Target, the YopX protein domain-containing protein from Mesorhizobium: MGERIIARHKARGDDGTIYDITEIQEFEEHRTVNGEWVRWDGFKRLELDGGGYLNWKGDDAFEIVSTGEIIRKIS

Starting antibody Fv, numbered sequentially along each chain (H: heavy, L: light; target residues carry no prefix): VH: EVQLVESGGGLVQPKGSLKLSCAASGFTFSSYTMNWVRQAPGKGLEWVARILTKSNNYVTYYADSVKDRFTISRDDSQSMLYLQMNNLKTEDTAMYYCVRNNGDYWGQGTSVTVSS VL: DIQMTQSPASLSASVGETVTITCRASGNIGRYLAWFQQKQGKSPQLLVYNAVILADGVPSRFSGSGSGTQYSLKINSLQPEDFGSYYCQHYYRFSLTFGGGTKLEIK

Predicted structure:
Amino acid sequence: MGERIIARHKARGDDGTIYDITEIQEFEEHRTVNGEWVRWDGFKRLELDGGGYLNWKGDDAFEIVSTGEIIRKIS
Amino acid sequence: EVQLVESGGGLVQPKGSLKLSCAASGFTFSSYTMNWVRQAPGKGLEWVARILTKSNNYVTYYADSVKDRFTISRDDSQSMLYLQMNNLKTEDTAMYYCVRNNGDYWGQGTSVTVSS
Amino acid sequence: DIQMTQSPASLSASVGETVTITCRASGNIGRYLAWFQQKQGKSPQLLVYNAVILADGVPSRFSGSGSGTQYSLKINSLQPEDFGSYYCQHYYRFSLTFGGGTKLEIK
Repeated sequence: MGERIIARHKARGDDGTIYDITEIQEFEEHRTVNGEWVRWDGFKRLELDGGGYLNWKGDDAFEIVSTGEIIRKIS
Repeated sequence: EVQLVESGGGLVQPKGSLKLSCAASGFTFSSYTMNWVRQAPGKGLEWVARILTKSNNYVTYYADSVKDRFTISRDDSQSMLYLQMNNLKTEDTAMYYCVRNNGDYWGQGTSVTVSS
Repeated sequence: DIQMTQSPASLSASVGETVTITCRASGNIGRYLAWFQQKQGKSPQLLVYNAVILADGVPSRFSGSGSGTQYSLKINSLQPEDFGSYYCQHYYRFSLTFGGGTKLEIK
């Protein structure tokens, strides 16, 4: 399993805290019996730069998985 | 809205053939890996076959239980996924689902019954 | 080949209760695990991926946890629409391997 960064986001909590968020694309790759490399994308996920996962809450918000806090996308 | 609509299921005798179709809409079909997953009556889910995108030369994978009998294919210009099923066995009786990537979207299924 | 052992096979519960379903992998799957919900007569729907991340539109009363070989799905404050079957699935490497399922019934 491989991973690549495809975007970065910033969000603000209700108390004004600014969170840096990395959007990651998971992918699989291997060599076929014919010797060709194949690569295809799996799920996308969001991580806080300090650690932890996020749920998508529509286009403009995220939910911190560990706390349930909703944070709002600012850029 | 992502939609996957399967068709082509029915009643078939052992050693017969059947071709399933899945019409995709609401997303760029050609960019996605596609699968068939089946569910025998009262049983769990079993992955059947996978086909990769054009950029991966449409490479295919099969469960051992269907290898050499089933052929997955796709037509990106029509946004269609297919499953050609040959030499059918009673064990192939199931609801067949069209599934995108690792299961983020599923169709409603089409029923296949293999019985004499 | 990594097998998935899901438990319990069936579970009865009342509305408002909290339930937990578990899934054990025969080898480390690195949190490449998903949970699916299948309501009676319907196709499966994605609930959780990466062991802990909720799919779009899934209520927060669902939560996933686990790592390595042990994974759980927890449903807090069970609602009438939550009854049905639940399947875990690993997608480690290029495999799609499902657990045997858990049928969740109204008590």

All structures and changes in binding described here were predicted by a model, and none was measured.

The first variant combined H:R50Y, L:N50Y and L:R93F. H:R50 had grazed the target's W40, L:N50 had hydrogen-bonded to E26, and L:R93 had brushed M1 and E28. Predicted affinity was higher, and this design became the baseline. H:Y50 packed against W40 and L:Y50 against R45 and Y53, while L:F93 stayed peripheral. H:T33 and H:N101 gained hydrogen bonds to W40, and H:N101 also bonded to the D41 backbone. The tyrosines probably suited the flat faces of these aromatic and arginine side chains, though no change was tested alone.

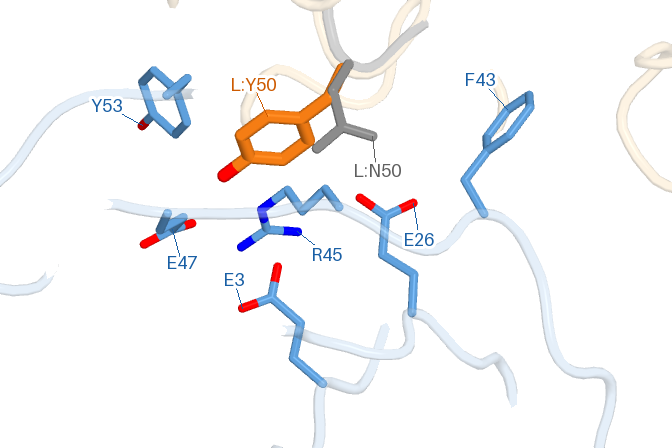
L:N50Y with E3, E26, F43, R45, E47 and Y53, showing the old side chain in gray, the new one in orange and target residues in blue. Throughout, dashed lines are the polar contacts of just the one model drawn; a bond that most other predictions lack is treated as absent in the text.

The next variant made the reversions L:Y50N and L:F93R, removing one ring from R45 and Y53 and another from the fringe of M1 and E28. It ranked far worse and was dropped. The model could not place the antibody reliably. Evidently H:R50Y could not sustain the gain without at least one of the light-chain changes.

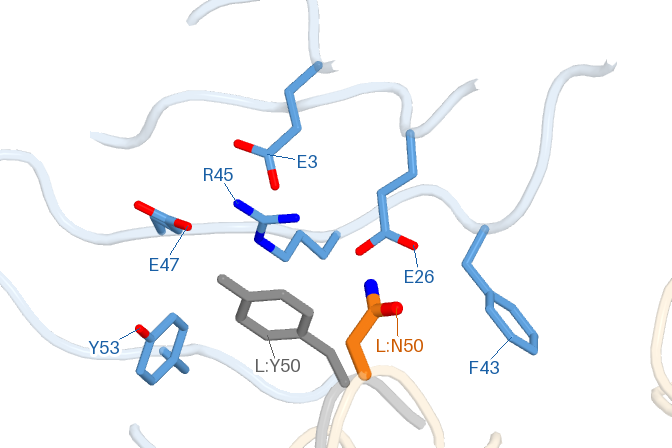
L:Y50N, with the variant laid onto the earlier design's pose, beside E3, E26, F43, R45, E47 and Y53.

L:Y49L replaced a framework tyrosine that lay against F43 and hydrogen-bonded to the K44 backbone. By the model, this variant was less likely to bind, so the tyrosine stayed. Leucine still met F43 but made no bond to K44. Hydrophobic contact alone seemed a poor substitute for tyrosine's longer, hydroxyl-tipped side chain.

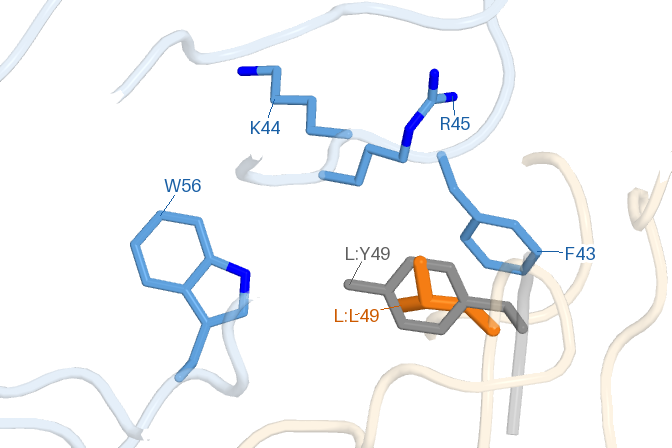
L:Y49L with the target's F43, K44, R45 and W56.

H:N56Y was paired with L:Y50N. H:N56 had rested on V38 and R39 and bonded to the R39 backbone, while L:Y50 had covered R45 and Y53. Predicted affinity was far lower, and the baseline stood. No dependable binding arrangement emerged. Both variants that restored L:N50 ended this way, which suggested that L:Y50 mattered and left the effect of H:N56Y unresolved.

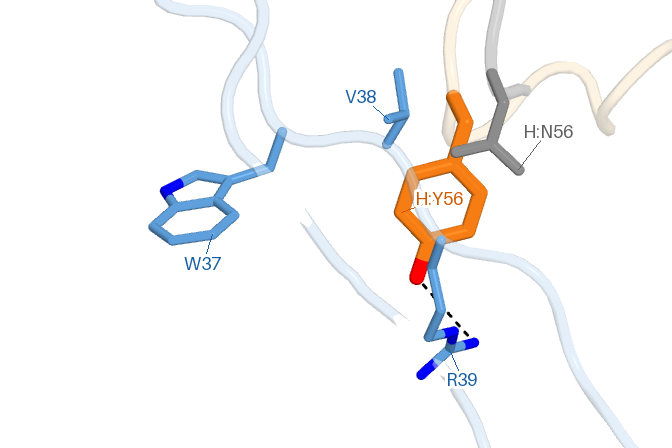
H:N56Y beside the target's W37, V38 and R39.

H:T33I, L:L54I and L:F94Y came together. H:T33 had packed against W40 and hydrogen-bonded to it, L:L54 had held N55 through packing and a backbone hydrogen bond, and L:F94 had leaned on E28. The variant ranked worse and was set aside. L:I54 preserved the N55 contacts, and L:Y94 touched E28, H30 and W40, with a backbone bond to E28. H:I33 only packed on W40, while the contacts of H:N56 against R39, H:N57 with E36 and H:N101 with W40 thinned or vanished. Losing the threonine hydroxyl may have loosened this polar network.

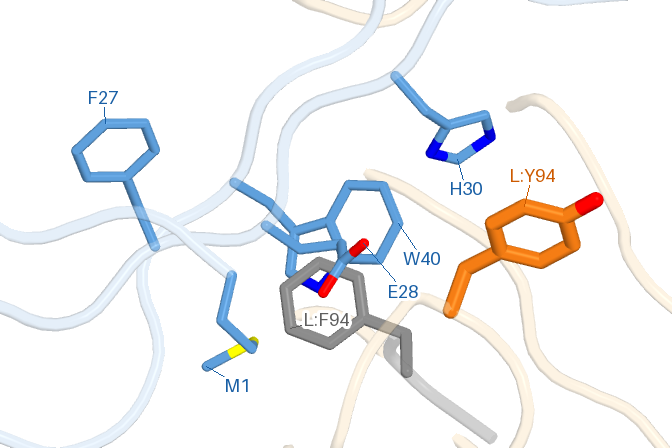
L:F94Y among the target's M1, F27, E28, H30 and W40.

L:F94W alone enlarged the ring that rested on E28. Predicted affinity was about the same, and phenylalanine was retained. Tryptophan kept E28 and added packing and a hydrogen bond with the target's H30, but H:N101 lost its bond to W40. The gain and the loss may have cancelled.

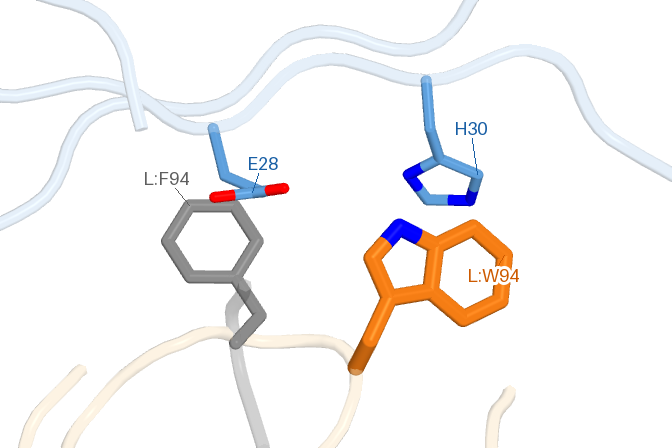
L:F94W, with the old binder laid onto the new pose, beside the target's E28 and H30.

Another variant carried H:L52I, H:N57S and L:Y91W. H:L52 had sat against V38 and W40, H:N57 had bonded to E36, and L:Y91 had contacted M1 and F43. It ranked about level with the baseline and was not adopted. H:I52 kept both partners, H:S57 hardly reached E36, and L:W91 spread over M1, F27, E28, W40 and G42. L:Y49 and L:F93 gained packing, whereas L:Y92 and L:F94 lost some and H:N101 lost its W40 bond. Contacts appeared to have been redistributed with no net benefit.

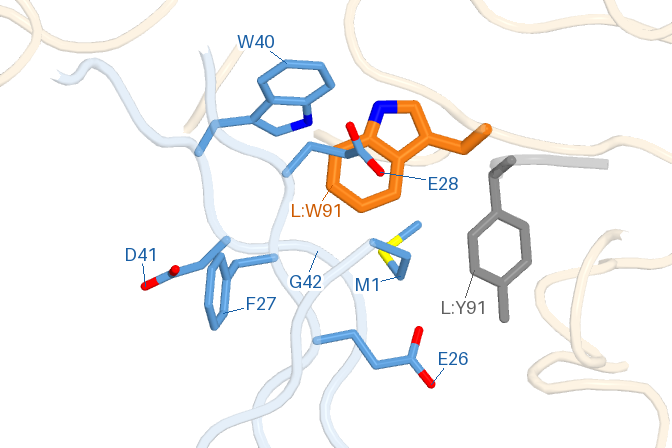
L:Y91W with the target's M1, E26, F27, E28, W40, D41 and G42.

H:T33I was then combined with L:Y32F and L:Y49P. H:T33 had packed on and bonded to W40; L:Y32 had touched M1 and E26 and bonded to E3; L:Y49 had engaged F43 and the K44 backbone. The model judged binding far less likely, and the baseline was kept. It found no convincing placement for the antibody. Each change removed a hydroxyl, and proline may also have distorted the framework, but their effects could not be separated.

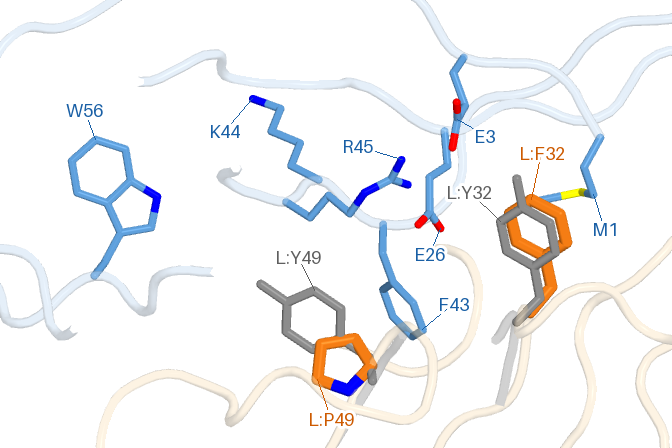
L:Y32F and L:Y49P with the target's M1, E3, E26, F43, K44, R45 and W56.

H:L52R and L:L54Y replaced two leucines, the first lying on V38 and W40 and the second on N55. This pair ranked far worse and was discarded. The predicted complex was too uncertain to read. Either a charge against a hydrophobic patch or extra bulk beside N55 could have been responsible.

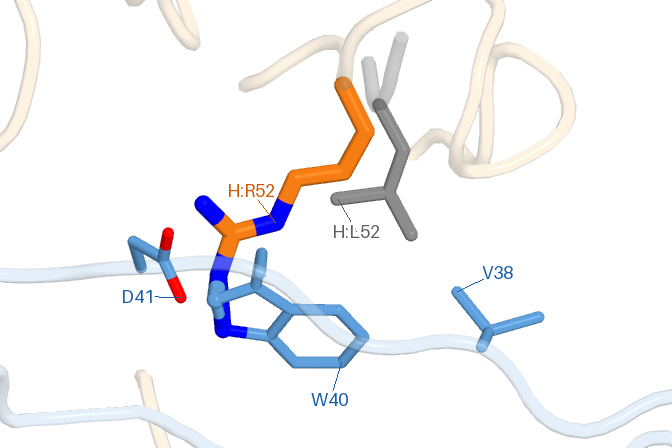
H:L52R beside the target's V38, W40 and D41.

L:Y91H and L:Y92I altered neighbouring CDR-L3 tyrosines, both of which had packed on M1, with L:Y91 also meeting F43. Predicted affinity was higher, and both changes entered the baseline. L:H91 kept F43, and L:I92 only skimmed M1 and E28. Elsewhere, H:N102 gained a hydrogen bond to W40 and L:D56 settled against W56, while the bonds from H:T33 to W40 and L:Y49 to K44 disappeared. Smaller side chains may have let the antibody seat differently, and neither lost bond seemed indispensable.

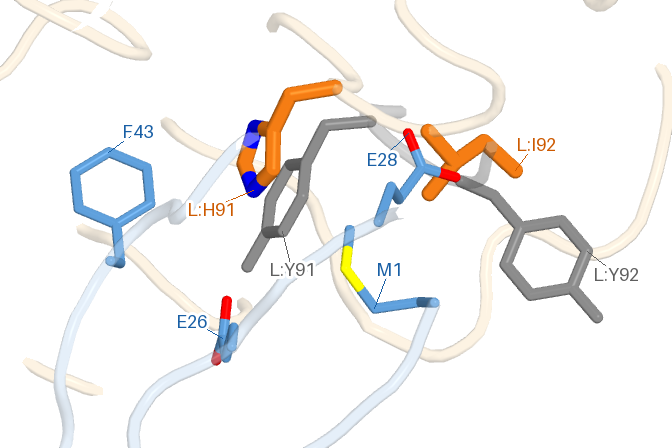
L:Y91H and L:Y92I with the target's M1, E26, E28 and F43.

L:D56L changed the CDR-L2 aspartate that now lay against the target's W56. The variant was more likely to bind, by the model, and became the baseline. Leucine packed on both W56 and K57, and L:H91 picked up W40, although H:Y61 left the target's H30 and L:F94 lost a backbone bond to E28. A nonpolar side chain probably matched the tryptophan ring and the lysine's hydrocarbon stem better than a carboxylate, which is costly to strip of water.

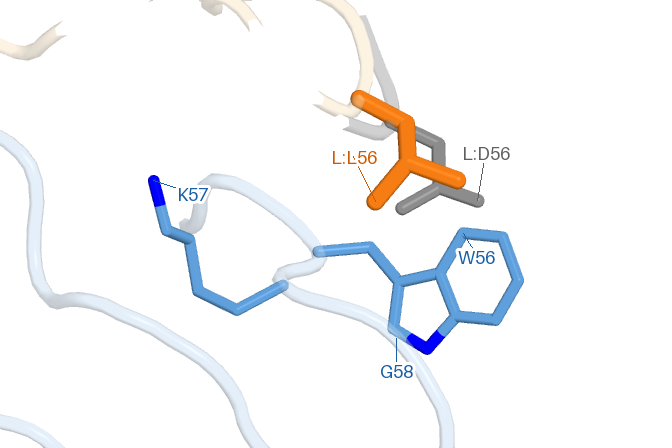
L:D56L beside the target's W56, K57 and G58.

L:Y50D and L:L56Y exchanged the tyrosine on R45 and Y53 and the leucine on W56 and K57. Predicted affinity was lower, so neither was kept. L:Y56 retained those partners and added G58, but L:D50 gave up the ring's packing and sat near the negatively charged E26. L:R31 also came close to the similarly positive R45, and L:H91 lost W40. Repulsion and lost packing around L:D50 were the likelier cause, though L:L56Y may have contributed.

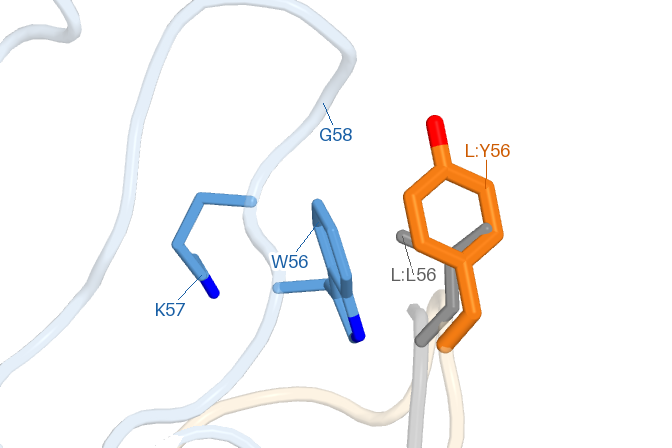
L:L56Y with the target's W56, K57 and G58.

In CDR-H3, H:N101Y accompanied H:N102M. H:N101 had packed on W40 and hydrogen-bonded to it and to the backbone of D41 and G42, while H:N102 had rested on W40 and F43. The variant ranked worse, and both asparagines stayed. H:Y101 packed on D41 and G42 but kept only the G42 bond, and H:M102 touched W40, G42 and F43. The added bulk apparently could not replace a compact amide able to donate and accept hydrogen bonds.

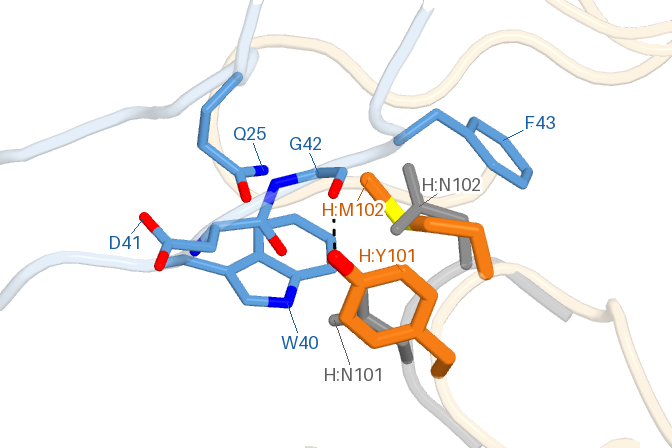
H:N101Y and H:N102M with the target's Q25, W40, D41, G42 and F43.

H:N56L and L:Y49F substituted nonpolar side chains of similar shape. H:N56 had contacted V38 and R39 and bonded to the R39 backbone, and L:Y49 by then lay on F43 and R45. Binding was far less likely, by the model, and the baseline held. H:L56 kept the packing without the bond, L:F49 touched only F43, and H:N102 slipped off W40. The amide, the hydroxyl or both probably supplied something that shape alone did not.

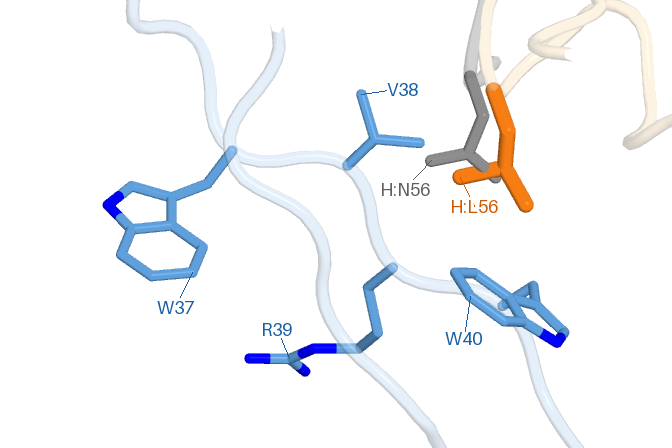
H:N56L beside the target's W37, V38, R39 and W40.

H:L52I, L:Y32M and L:L56Y were tried together. H:L52 had touched V38 and W40, L:Y32 had engaged M1, E3 and E26, and L:L56 had covered W56 and K57. Predicted affinity was far lower, and none was carried forward. No new side chain held a consistent contact with the target. Because the other two changes had appeared in variants that fared less badly, suspicion fell on losing the ring and E3 bond of L:Y32, though this was not isolated.

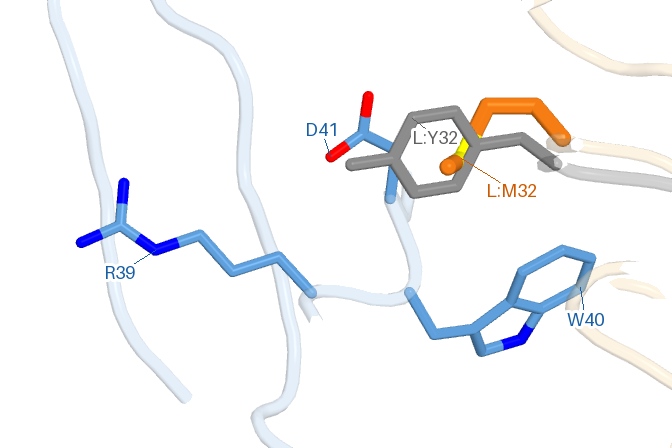
L:Y32M, with the old binder laid onto the new pose, beside the target's R39, W40 and D41.

L:L54Y alone replaced the leucine that packed on N55 and bonded to it through its backbone. The variant ranked far worse, and leucine remained. Tyrosine kept both interactions, while H:V59 gained V38 and H:N102 lost W40. These small shifts did not explain so large a drop. The result did mean that H:L52R could not safely be blamed for the earlier pair's outcome.

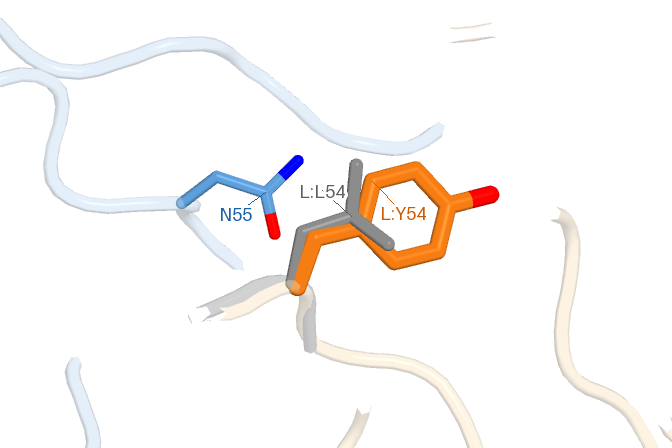
L:L54Y beside the target's N55.

The best design carried H:R50Y, L:N50Y, L:D56L, L:Y91H, L:Y92I and L:R93F. It ranked far better than the start, with a confidently predicted interface.

Final sequence: VH: EVQLVESGGGLVQPKGSLKLSCAASGFTFSSYTMNWVRQAPGKGLEWVAYILTKSNNYVTYYADSVKDRFTISRDDSQSMLYLQMNNLKTEDTAMYYCVRNNGDYWGQGTSVTVSS VL: DIQMTQSPASLSASVGETVTITCRASGNIGRYLAWFQQKQGKSPQLLVYYAVILALGVPSRFSGSGSGTQYSLKINSLQPEDFGSYYCQHHIFFSLTFGGGTKLEIK

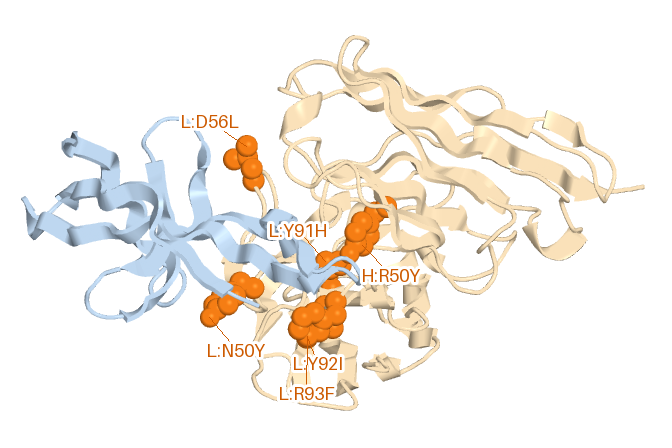
The whole final complex, with the target in pale blue, the binder in pale orange and the side chains that differ from the start as orange spheres.

Overall, the predictions favored a heavy chain that gripped the target strand from V38 to F43, centred on W40, with compact side chains. H:N56 and H:N101 offered amides to its backbone, H:T33 bonded to W40, H:N102 packed on W40 and F43, and H:L52 gave aliphatic cover to V38 and W40. Variants that included larger or greasier residues at those polar positions all ranked worse, although each carried more than one change.

On the light chain, the model favored tyrosines: L:Y50 against R45 and Y53, L:Y49 against F43 and R45, and L:Y32 beside M1, E3 and E26. Single changes gave the clearest support to L:Y49, to L:L54 at N55 and to the nonpolar L:L56 at W56 and K57. In CDR-L3, the smaller L:H91 and L:I92 were favored as a pair, while variants adding tryptophan gained nothing. The predictions argued against an acidic residue near E26, a tyrosine in place of L:L54, and trading the heavy chain's hydrogen bonds to the target backbone for nonpolar bulk.